Researcher: The target is a DUF2007 domain-containing protein from Alphaproteobacteria: MHTVLTTNDPVKLSYAQALLTDSGIESVVADGFTSVVEGSLGILPRRLMVLHEDGEAALGLLRDAGIVTP

The starting antibody Fv, with heavy (HC) and light (LC) chains each numbered sequentially, is: VH: QVQLQQSGPGLVKPSQTLSLTCGISGDSINKRFSVWNWLRQSPSRGLEWLGRTFYLSSWLNDYAVSMKSRITINPDTSRNQFSLQLNSVTPEDTAVYYCARGGWSRKNPYIYAFDVWGRGTLVTVSS VL: QSVLTQPPSASGTPGQRVTISCSGSSSNIGTENVNWYQQVPGKPPKLLIYYNNRRPSGVSDRFSGSKSGTSASLAISGLQSEDEADYYCEAQDLKTTLFVFGGGTKLTVL

A model of the two together, with the target as the first chain:
Amino acid sequence: MHTVLTTNDPVKLSYAQALLTDSGIESVVADGFTSVVEGSLGILPRRLMVLHEDGEAALGLLRDAGIVTP
Amino acid sequence: QVQLQQSGPGLVKPSQTLSLTCGISGDSINKRFSVWNWLRQSPSRGLEWLGRTFYLSSWLNDYAVSMKSRITINPDTSRNQFSLQLNSVTPEDTAVYYCARGGWSRKNPYIYAFDVWGRGTLVTVSS
Amino acid sequence: QSVLTQPPSASGTPGQRVTISCSGSSSNIGTENVNWYQQVPGKPPKLLIYYNNRRPSGVSDRFSGSKSGTSASLAISGLQSEDEADYYCEAQDLKTTLFVFGGGTKLTVL
């Protein structure tokens, strides 16, 4: 699995997932749980993940839509 | 052309509830991925995002962490408007309050930019 | 204190190019896109630049934005008297409140 977006914004996450689905790319949402030390934040970001083979295609779509930074 | 019309009282006493309404013309409040925000601006704090309401498969809210215990934002789909309630106000809540549209569209990729603003409402919290 | 840091003021003469900086961190500008707003006194903010460097319809190409690392910059070329306003940067933040703003820069045209 490959992470293509990390965000604490549910609207951005929902839109990104819809875009990938429309392009035939399967995705899953995981908690933004990282083992980096101090996840003492009140809000943890979530991760949008795709299969490794879909990683470059998914990132390309999300960049073209302005969801992730080029 | 989308416009936002704000209304509500400009003077509120300490410990009471601040209440404002934002009407929407030229757009629908329940349009998916469109987001309806409240912000405020004061000389001491500058611009602050307070929270938002939006419709995906149901109505949801996000609130600034500092405001969470006191703030409520409600949509009213029948009137195409949304409201702000801020409880237990103090003089530090004195500010110009704005409603604003945000969100994402394939036609206009204004990702989470506040692209349409109301005119602002000065709310003074004073005895 | 604002999460994003801007100089409190900037100035230039008509025809000059002026830049306004915005300094953030890895949790905001380092990972998220930057928006800029122009605020004329007595009016609400107006979206000027979004997605780091894009202009909404109706915004002059004299305004441009850029981002590098954890910093962003707004540039105004061919400065005009009507550019006298406050300018704010804004970004999403992964660690704190969802949206954070700069403290604003008052631009004076001399």
């Amino acid at each position: 699995m490959h992470t293509v977006l990390t965000t604490n914004d549910p609207v951005k996450l929902s839109y990104a997932q819809a875009l990938l689905t429309d392009s035939g790319i399967e995705s899953v949402v995981a908690d933004g749980f990282t083992s980096v030390v101090e996840g003492s934040l009140g809000i943890l970001p979530r991760r949008l993940m795709v299969l490794h083979e879909d990683g470059e295609a998914a990132l390309g779509l999300l960049r073209d839509a302005g969801i992730v930074t080029p | 052309q989308v416009q936002l019309q704000q209304s509500g009282p400009g003077l509120v006493k300490p410990s009471q509830t601040l209440s404002l309404t934002c009407g929407i013309s030229g757009d629908s409040i329940n349009k998916r991925f469109s987001v309806w925000n409240w912000l405020r601006q004061s000389p001491s704090r500058g611009l602050e995002w307070l929270g938002r309401t939006f419709y995906l498969s149901s109505w949801l809210n996000d609130y600034a962490v500092s405001m969470k215990s006191r703030i409520t934002i409600n949509p009213d789909t029948s009137r195409n408007q949304f409201s702000l309630q801020l409880n237990s106000v103090t003089p530090e809540d004195t500010a110009v309050y704005y409603c604003a549209r945000g969100g994402w569209s394939r036609k206009n990729p204004y990702i989470y930019a506040f692209d349409v603003w109301g005119r602002g409402t000065l709310v003074t919290v004073s005895s | 204190q604002s999460v994003l840091t801007q100089p409190p003021s900037a100035s230039g003469t008509p025809g000059q190019r002026v830049t306004i900086s915005c300094s953030g961190s890895s949790s905001n500008i380092g990972t998220e896109n930057v928006n800029w707003y122009q605020q004329v006194p007595g009016k609400p903010p107006k979206l000027l630049i979004y997605y780091n460097n894009r202009r909404p319809s109706g915004v002059s190409d004299r305004f441009s934005g850029s981002k590098s690392g954890t910093s962003a910059s707004l540039a105004i070329s061919g400065l005009q008297s009507e550019d006298e306003a406050d300018y704010y940067c804004e970004a999403q933040d992964l660690k704190t409140t969802l949206f954070v703003f700069g403290g604003g820069t008052k631009l004076t045209v001399l």

Modeller: All structures and binding outcomes here are computed, not measured.

Researcher: HC Phe33 rests against target Ser14 and Tyr15, and LC Leu98 against target Asn8 and Asp9. Can I order HC F33L with LC L98N without risking binding?

Modeller: No, predicted binding drops sharply, and no reliable pose emerges. Losing an aromatic ring and a hydrophobic side chain may weaken both patches, but their effects can't be separated.

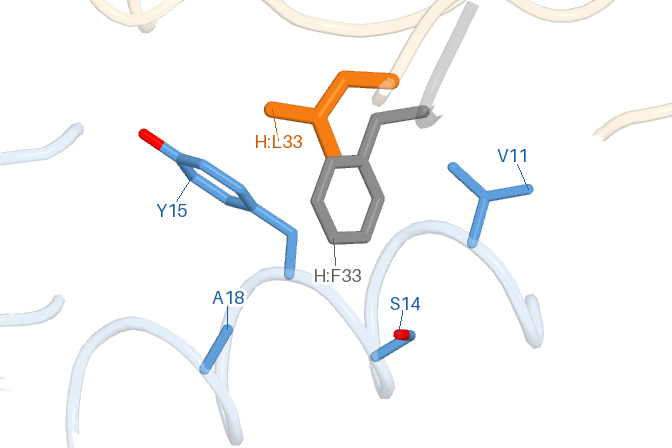
HC F33L near target Val11, Ser14, Tyr15 and Ala18, with the old side chain gray, the new one orange and target residues blue. Only one of the repeated predictions is pictured each time, with dashes for its possible hydrogen bonds; some don't hold up in repeat predictions, and the text doesn't count them.

Researcher: HC Tyr112 grazes target Asp9, while LC Gln92 hydrogen-bonds to target Asp9 and Lys12. How does HC Y112H with LC Q92V compare with the baseline?

Modeller: It falls far short in predicted affinity, with no dependable placement. Valine's side chain cannot hydrogen-bond, which may leave those charges poorly satisfied.

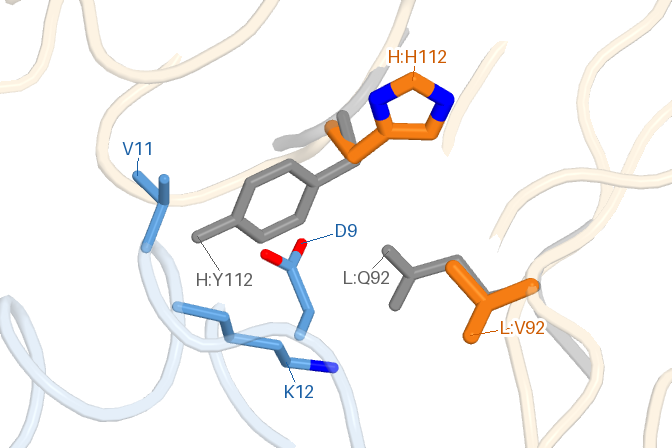
HC Y112H and LC Q92V near target Asp9, Val11 and Lys12.

Researcher: What is expected from LC Q92K with LC L94T? Besides Gln92's bonds, this involves Leu94, which packs against target Thr7 and hydrogen-bonds through its backbone to target Asn8.

Modeller: Probably much weaker binding, and the pose is again uncertain. Glutamine both donates and accepts hydrogen bonds, whereas lysine only donates and may repel target Lys12. The smaller threonine could also cost packing.

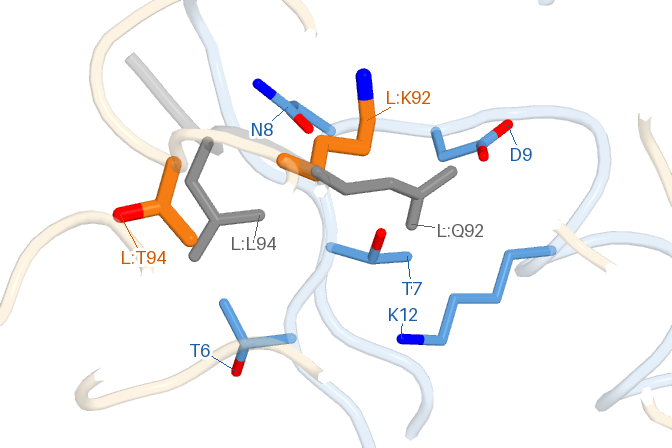
LC L94T and Q92K near target Thr7, Asn8, Asp9 and Lys12.

Researcher: HC Arg52 forms a salt bridge with target Asp9, and HC Ser105 brushes target Tyr15. Can I safely order HC R52H, S105L and Y112S with LC Q92S, replacing Tyr112 and Gln92 again?

Modeller: No, binding likely drops steeply, and no convincing complex forms. Several partners of target Asp9 shorten together, plausibly leaving its charge unanswered.

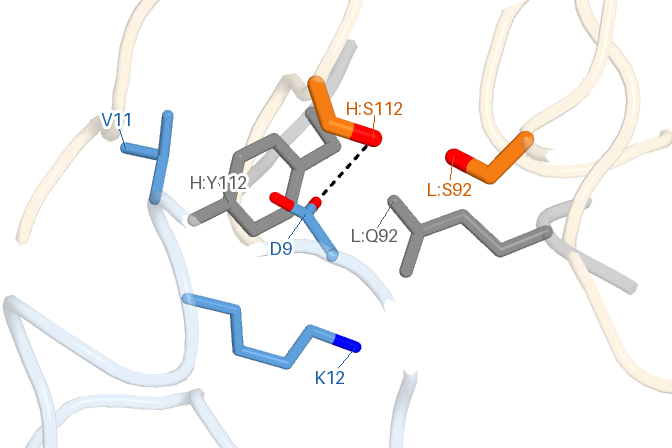
HC Y112S and LC Q92S near target Asp9, Val11 and Lys12.

Researcher: HC Tyr110 has no stable target contact, and LC Glu32 forms a salt bridge with target Lys12. How does HC Y110H with LC E32N compare?

Modeller: It outperforms the baseline in the predictions and replaces it. His110 hydrogen-bonds to target Tyr15 and packs against target Ala65, while HC Tyr112 gains a hydrogen bond to target Asp9. Asn32 only skims target Lys12 and Thr69, so the new contacts may outweigh the lost salt bridge.

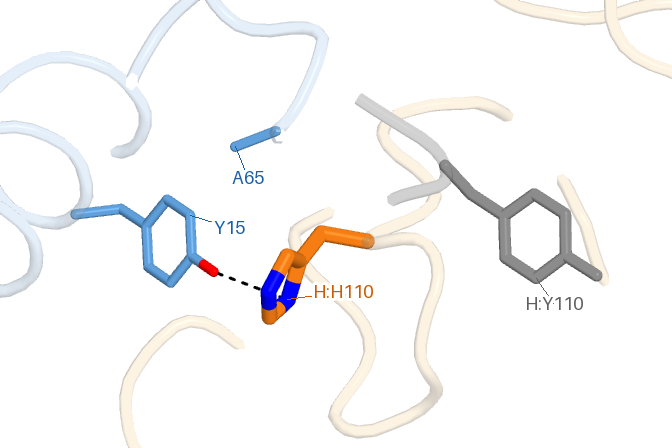
HC Y110H near target Tyr15 and Ala65, with the old binder laid onto the new pose.

Researcher: LC Thr31 lightly touches target Thr69, and LC Phe99 makes no lasting contact. What should LC T31V with F99Y do?

Modeller: Binding probably improves, and both mutations join the baseline. Val31 keeps the faint contact, and Tyr99 just reaches target Asp9. Its hydroxyl may suit that polar spot, but such light contacts explain little.

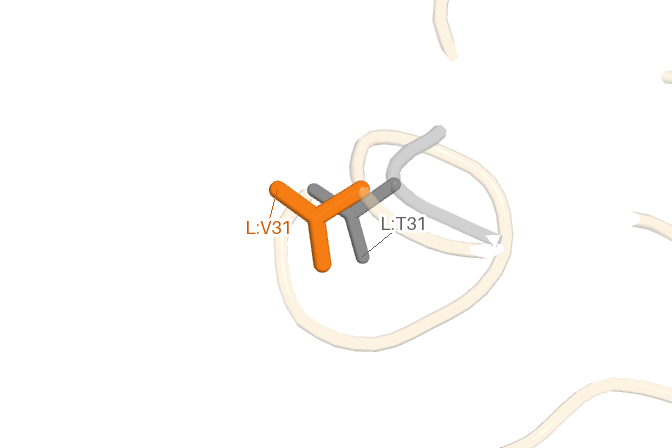
LC T31V, with no target residue close enough to be drawn.

Researcher: HC Tyr112 now lies against target Lys12, and LC Leu94 still against target Thr7. Can I order HC Y112F with LC L94R without losing binding?

Modeller: No, binding likely drops. Phe112 packs against target Lys12 and Tyr15, while Arg94 shifts to target Thr6, packing there and hydrogen-bonding to its backbone. HC Phe33 loses a contact with target Val11. The new contacts may not repay the lost packing or the missing tyrosine hydroxyl.

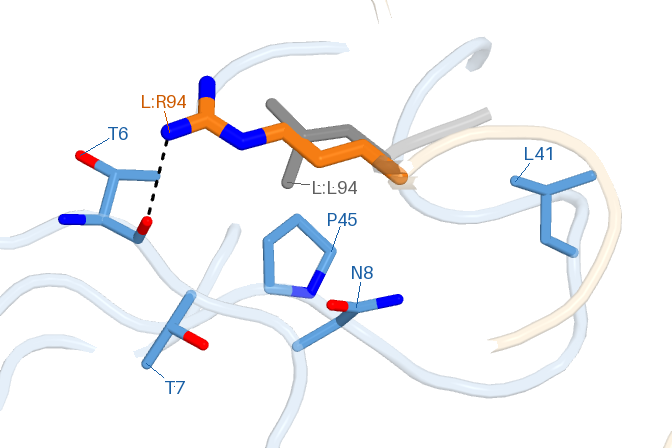
LC L94R near target Thr6, Thr7, Asn8, Leu41 and Pro45.

Researcher: How does HC W59K and L60Y with LC N52V and L94V compare? HC Trp59 and Leu60 have no steady target contacts, LC Asn52 grazes target Thr69 and Pro70, and Leu94 covers target Thr7.

Modeller: It is predicted to fall well short. Lys59 and Tyr60 engage nothing, Val52 brushes target Pro70, and Val94 trades target Thr7 for slight contact with Asn8. HC Phe33 loses target Val11, HC Phe54 loses target Pro10, and LC Asn33 loses its hydrogen bond to target Thr69. Such scattered losses suggest the binder sits differently.

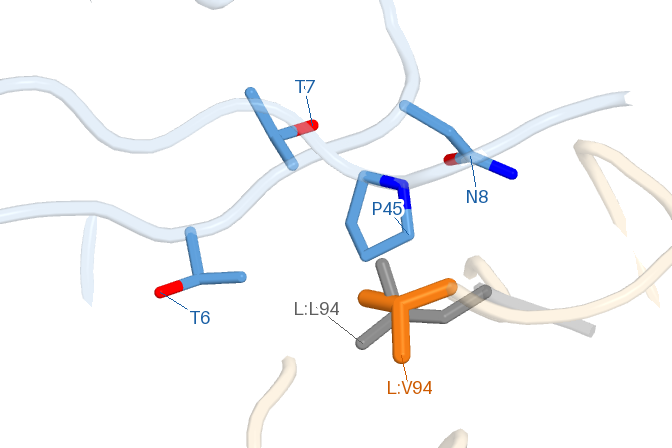
LC L94V near target Thr6, Thr7, Asn8 and Pro45.

Researcher: What is the expected outcome of HC L60G alone, at that same non-contacting leucine?

Modeller: Probably improved binding, and it becomes the baseline. Gly60 makes no steady contact either, but HC Leu56 gains packing against target Val11. Glycine's flexibility may let this loop settle closer.

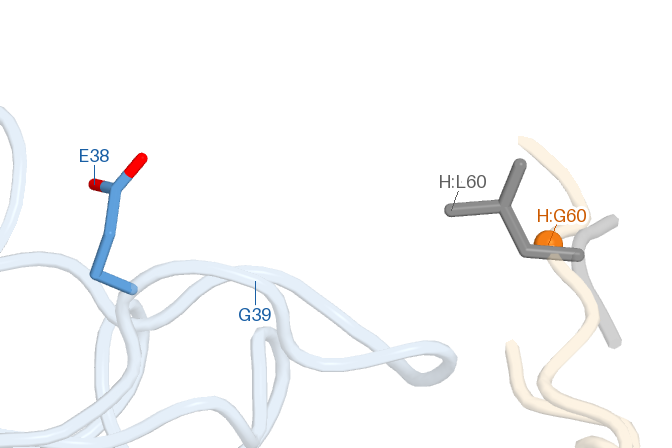
HC L60G near target Glu38 and Gly39.

Researcher: HC Leu56 packs against target Val11 and Ser14, and LC Asn32 now hydrogen-bonds to target Lys12. Is HC L56M with LC N32R safe to order?

Modeller: No, predicted binding falls heavily, with no trustworthy pose. Arginine would put positive charge beside target Lys12, where glutamate and asparagine both fit. The more flexible methionine may also pack less snugly.

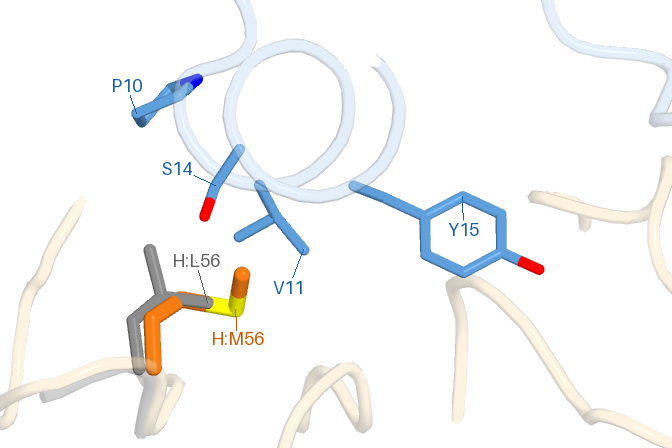
HC L56M near target Pro10, Val11, Ser14 and Tyr15, with the variant laid onto the earlier design's pose.

Researcher: HC Ile29 has no regular target contact, and LC Lys95 skims target Val37, Ser40 and Leu41. How does HC I29V with LC K95Y compare?

Modeller: It closely matches the baseline's predicted affinity, so the baseline stays. Val29 remains uninvolved, and Tyr95 grazes target Asn8 and Pro45. LC Tyr51 hydrogen-bonds to the target's Val68 backbone, and LC Leu94 regains its backbone bond to target Asn8 but leaves Thr7. These shifts may cancel.

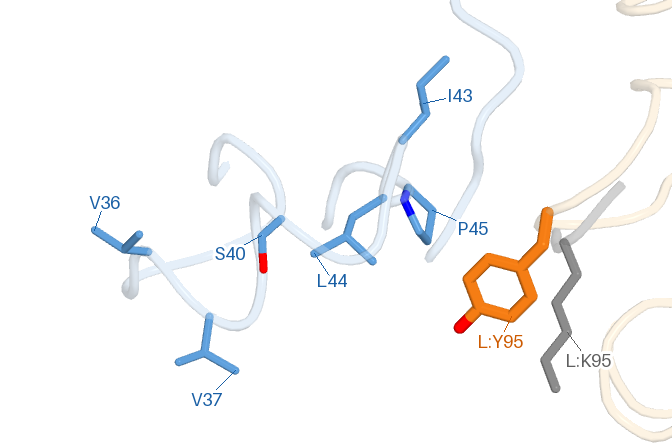
LC K95Y near target Val37, Ser40, Ile43 and Pro45.

Researcher: Neither HC Lys31 nor LC Thr96 consistently touches the target. What is expected from HC K31R with LC T96V?

Modeller: Probably unchanged binding, and neither is adopted here. Arg31 stays clear, and Val96 only brushes target Ile43, as fits conservative mutations at the periphery.

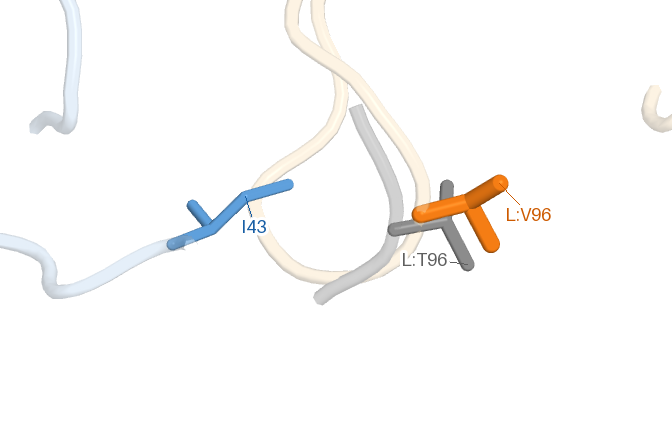
LC T96V near target Ile43.

Researcher: HC Phe33 now spans target Val11, Ser14 and Tyr15, and LC Tyr99 grazes target Asp9. Can I order HC F33L with LC Y99F without worry?

Modeller: No, binding likely drops a long way. Leu33 keeps only target Tyr15, Phe99 loses contact, and HC Leu56 leaves target Val11. Hydrogen bonds gained from HC Tyr112 to target Asp9 and from LC Arg54 to the target's Asp64 backbone don't compensate. Leucine seems too small to span this helix face, although F33L is not tested alone.

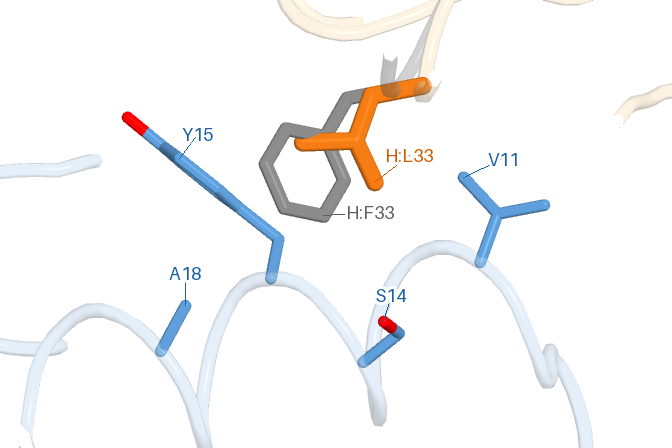
HC F33L near target Val11, Ser14, Tyr15 and Ala18.

Researcher: How does LC K95Y compare by itself, replacing the lysine that skims target Val37, Ser40 and Leu41?

Modeller: It roughly matches the baseline in predicted binding and isn't kept. Tyr95 packs against target Pro45, HC Arg106 meets target Leu19, and the bonds from LC Tyr51 to target Val68 and LC Leu94 to target Asn8 reappear. Extra contacts need not mean a predicted gain.

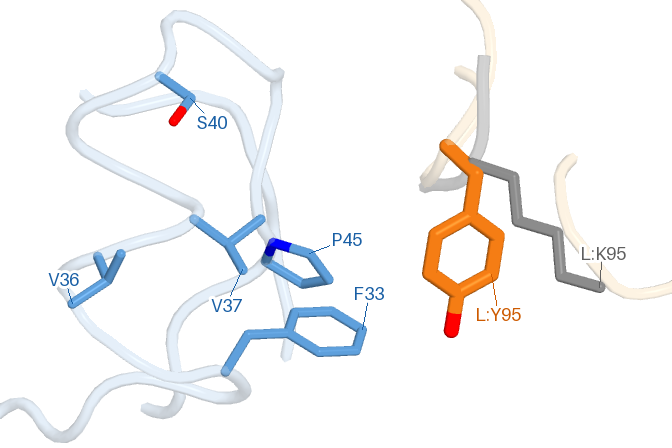
LC K95Y near the target's Phe33, Val36, Val37, Ser40 and Pro45.

Researcher: What should HC I29V and K31R with LC Y51Q and T96V do? LC Tyr51 rests on target Gly66, while the other three lack steady contacts.

Modeller: Binding probably improves, and all four are carried forward. Gln51 keeps Gly66 and hydrogen-bonds to the target's Arg63 backbone. HC Tyr112 gains a bond to target Asp9, though HC Trp104 loses target Val11. The other mutations still make no steady contact and appear in earlier neutral variants, so the flexible amide is the likeliest contributor, though it isn't isolated.

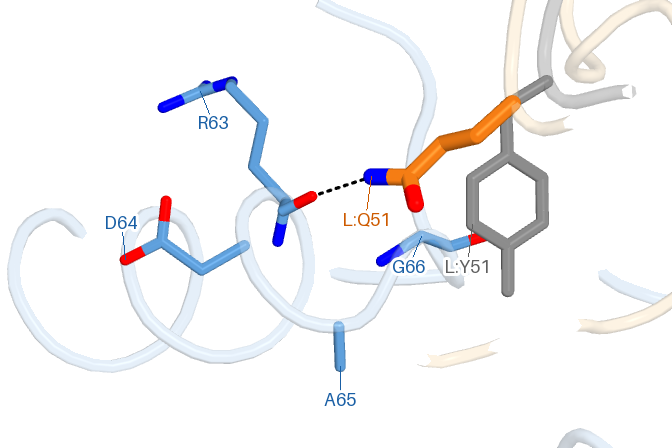
LC Y51Q near target Arg63, Asp64, Ala65 and Gly66.

Researcher: Which design is best overall?

Modeller: That last variant, predicted to bind far better than the start, with a confidently modelled interface. It carries HC I29V, K31R, L60G and Y110H, and LC T31V, E32N, Y51Q, T96V and F99Y: VH: QVQLQQSGPGLVKPSQTLSLTCGISGDSVNRRFSVWNWLRQSPSRGLEWLGRTFYLSSWGNDYAVSMKSRITINPDTSRNQFSLQLNSVTPEDTAVYYCARGGWSRKNPHIYAFDVWGRGTLVTVSS VL: QSVLTQPPSASGTPGQRVTISCSGSSSNIGVNNVNWYQQVPGKPPKLLIYQNNRRPSGVSDRFSGSKSGTSASLAISGLQSEDEADYYCEAQDLKVTLYVFGGGTKLTVL

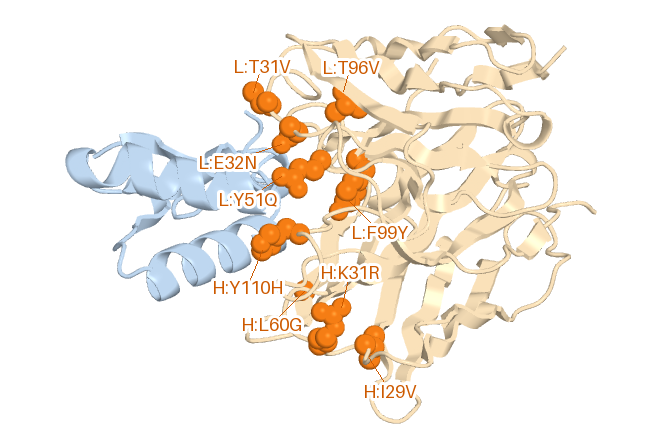
The whole final complex, with the target pale blue, the binder pale orange and side chains that differ from the start as orange spheres.

Researcher: What does this target want from a binder?

Modeller: The predictions favor aromatic and hydrophobic cover over the target helix bearing Pro10, Val11, Ser14 and Tyr15, supplied by HC Phe33, Val35, Phe54, Leu56 and Trp104. Glycine at HC 60 seems to help indirectly.

The target's charges call for complementary partners: HC Arg52 and Tyr112 for Asp9, LC Asn32 for Lys12, LC Gln92 bridging both, and HC Arg106 for Asp22. LC Leu94 and Leu98 cover the target from Thr7 to Asp9, while the amides of LC Asn33 and Gln51 hydrogen-bond near its C-terminus.

The predictions disfavor positive charge beside target Lys12, shrinking HC Phe33, and replacing LC Gln92, LC Leu94 or HC Tyr112. Each of those warnings comes from combined mutations, so the individual blame remains an inference.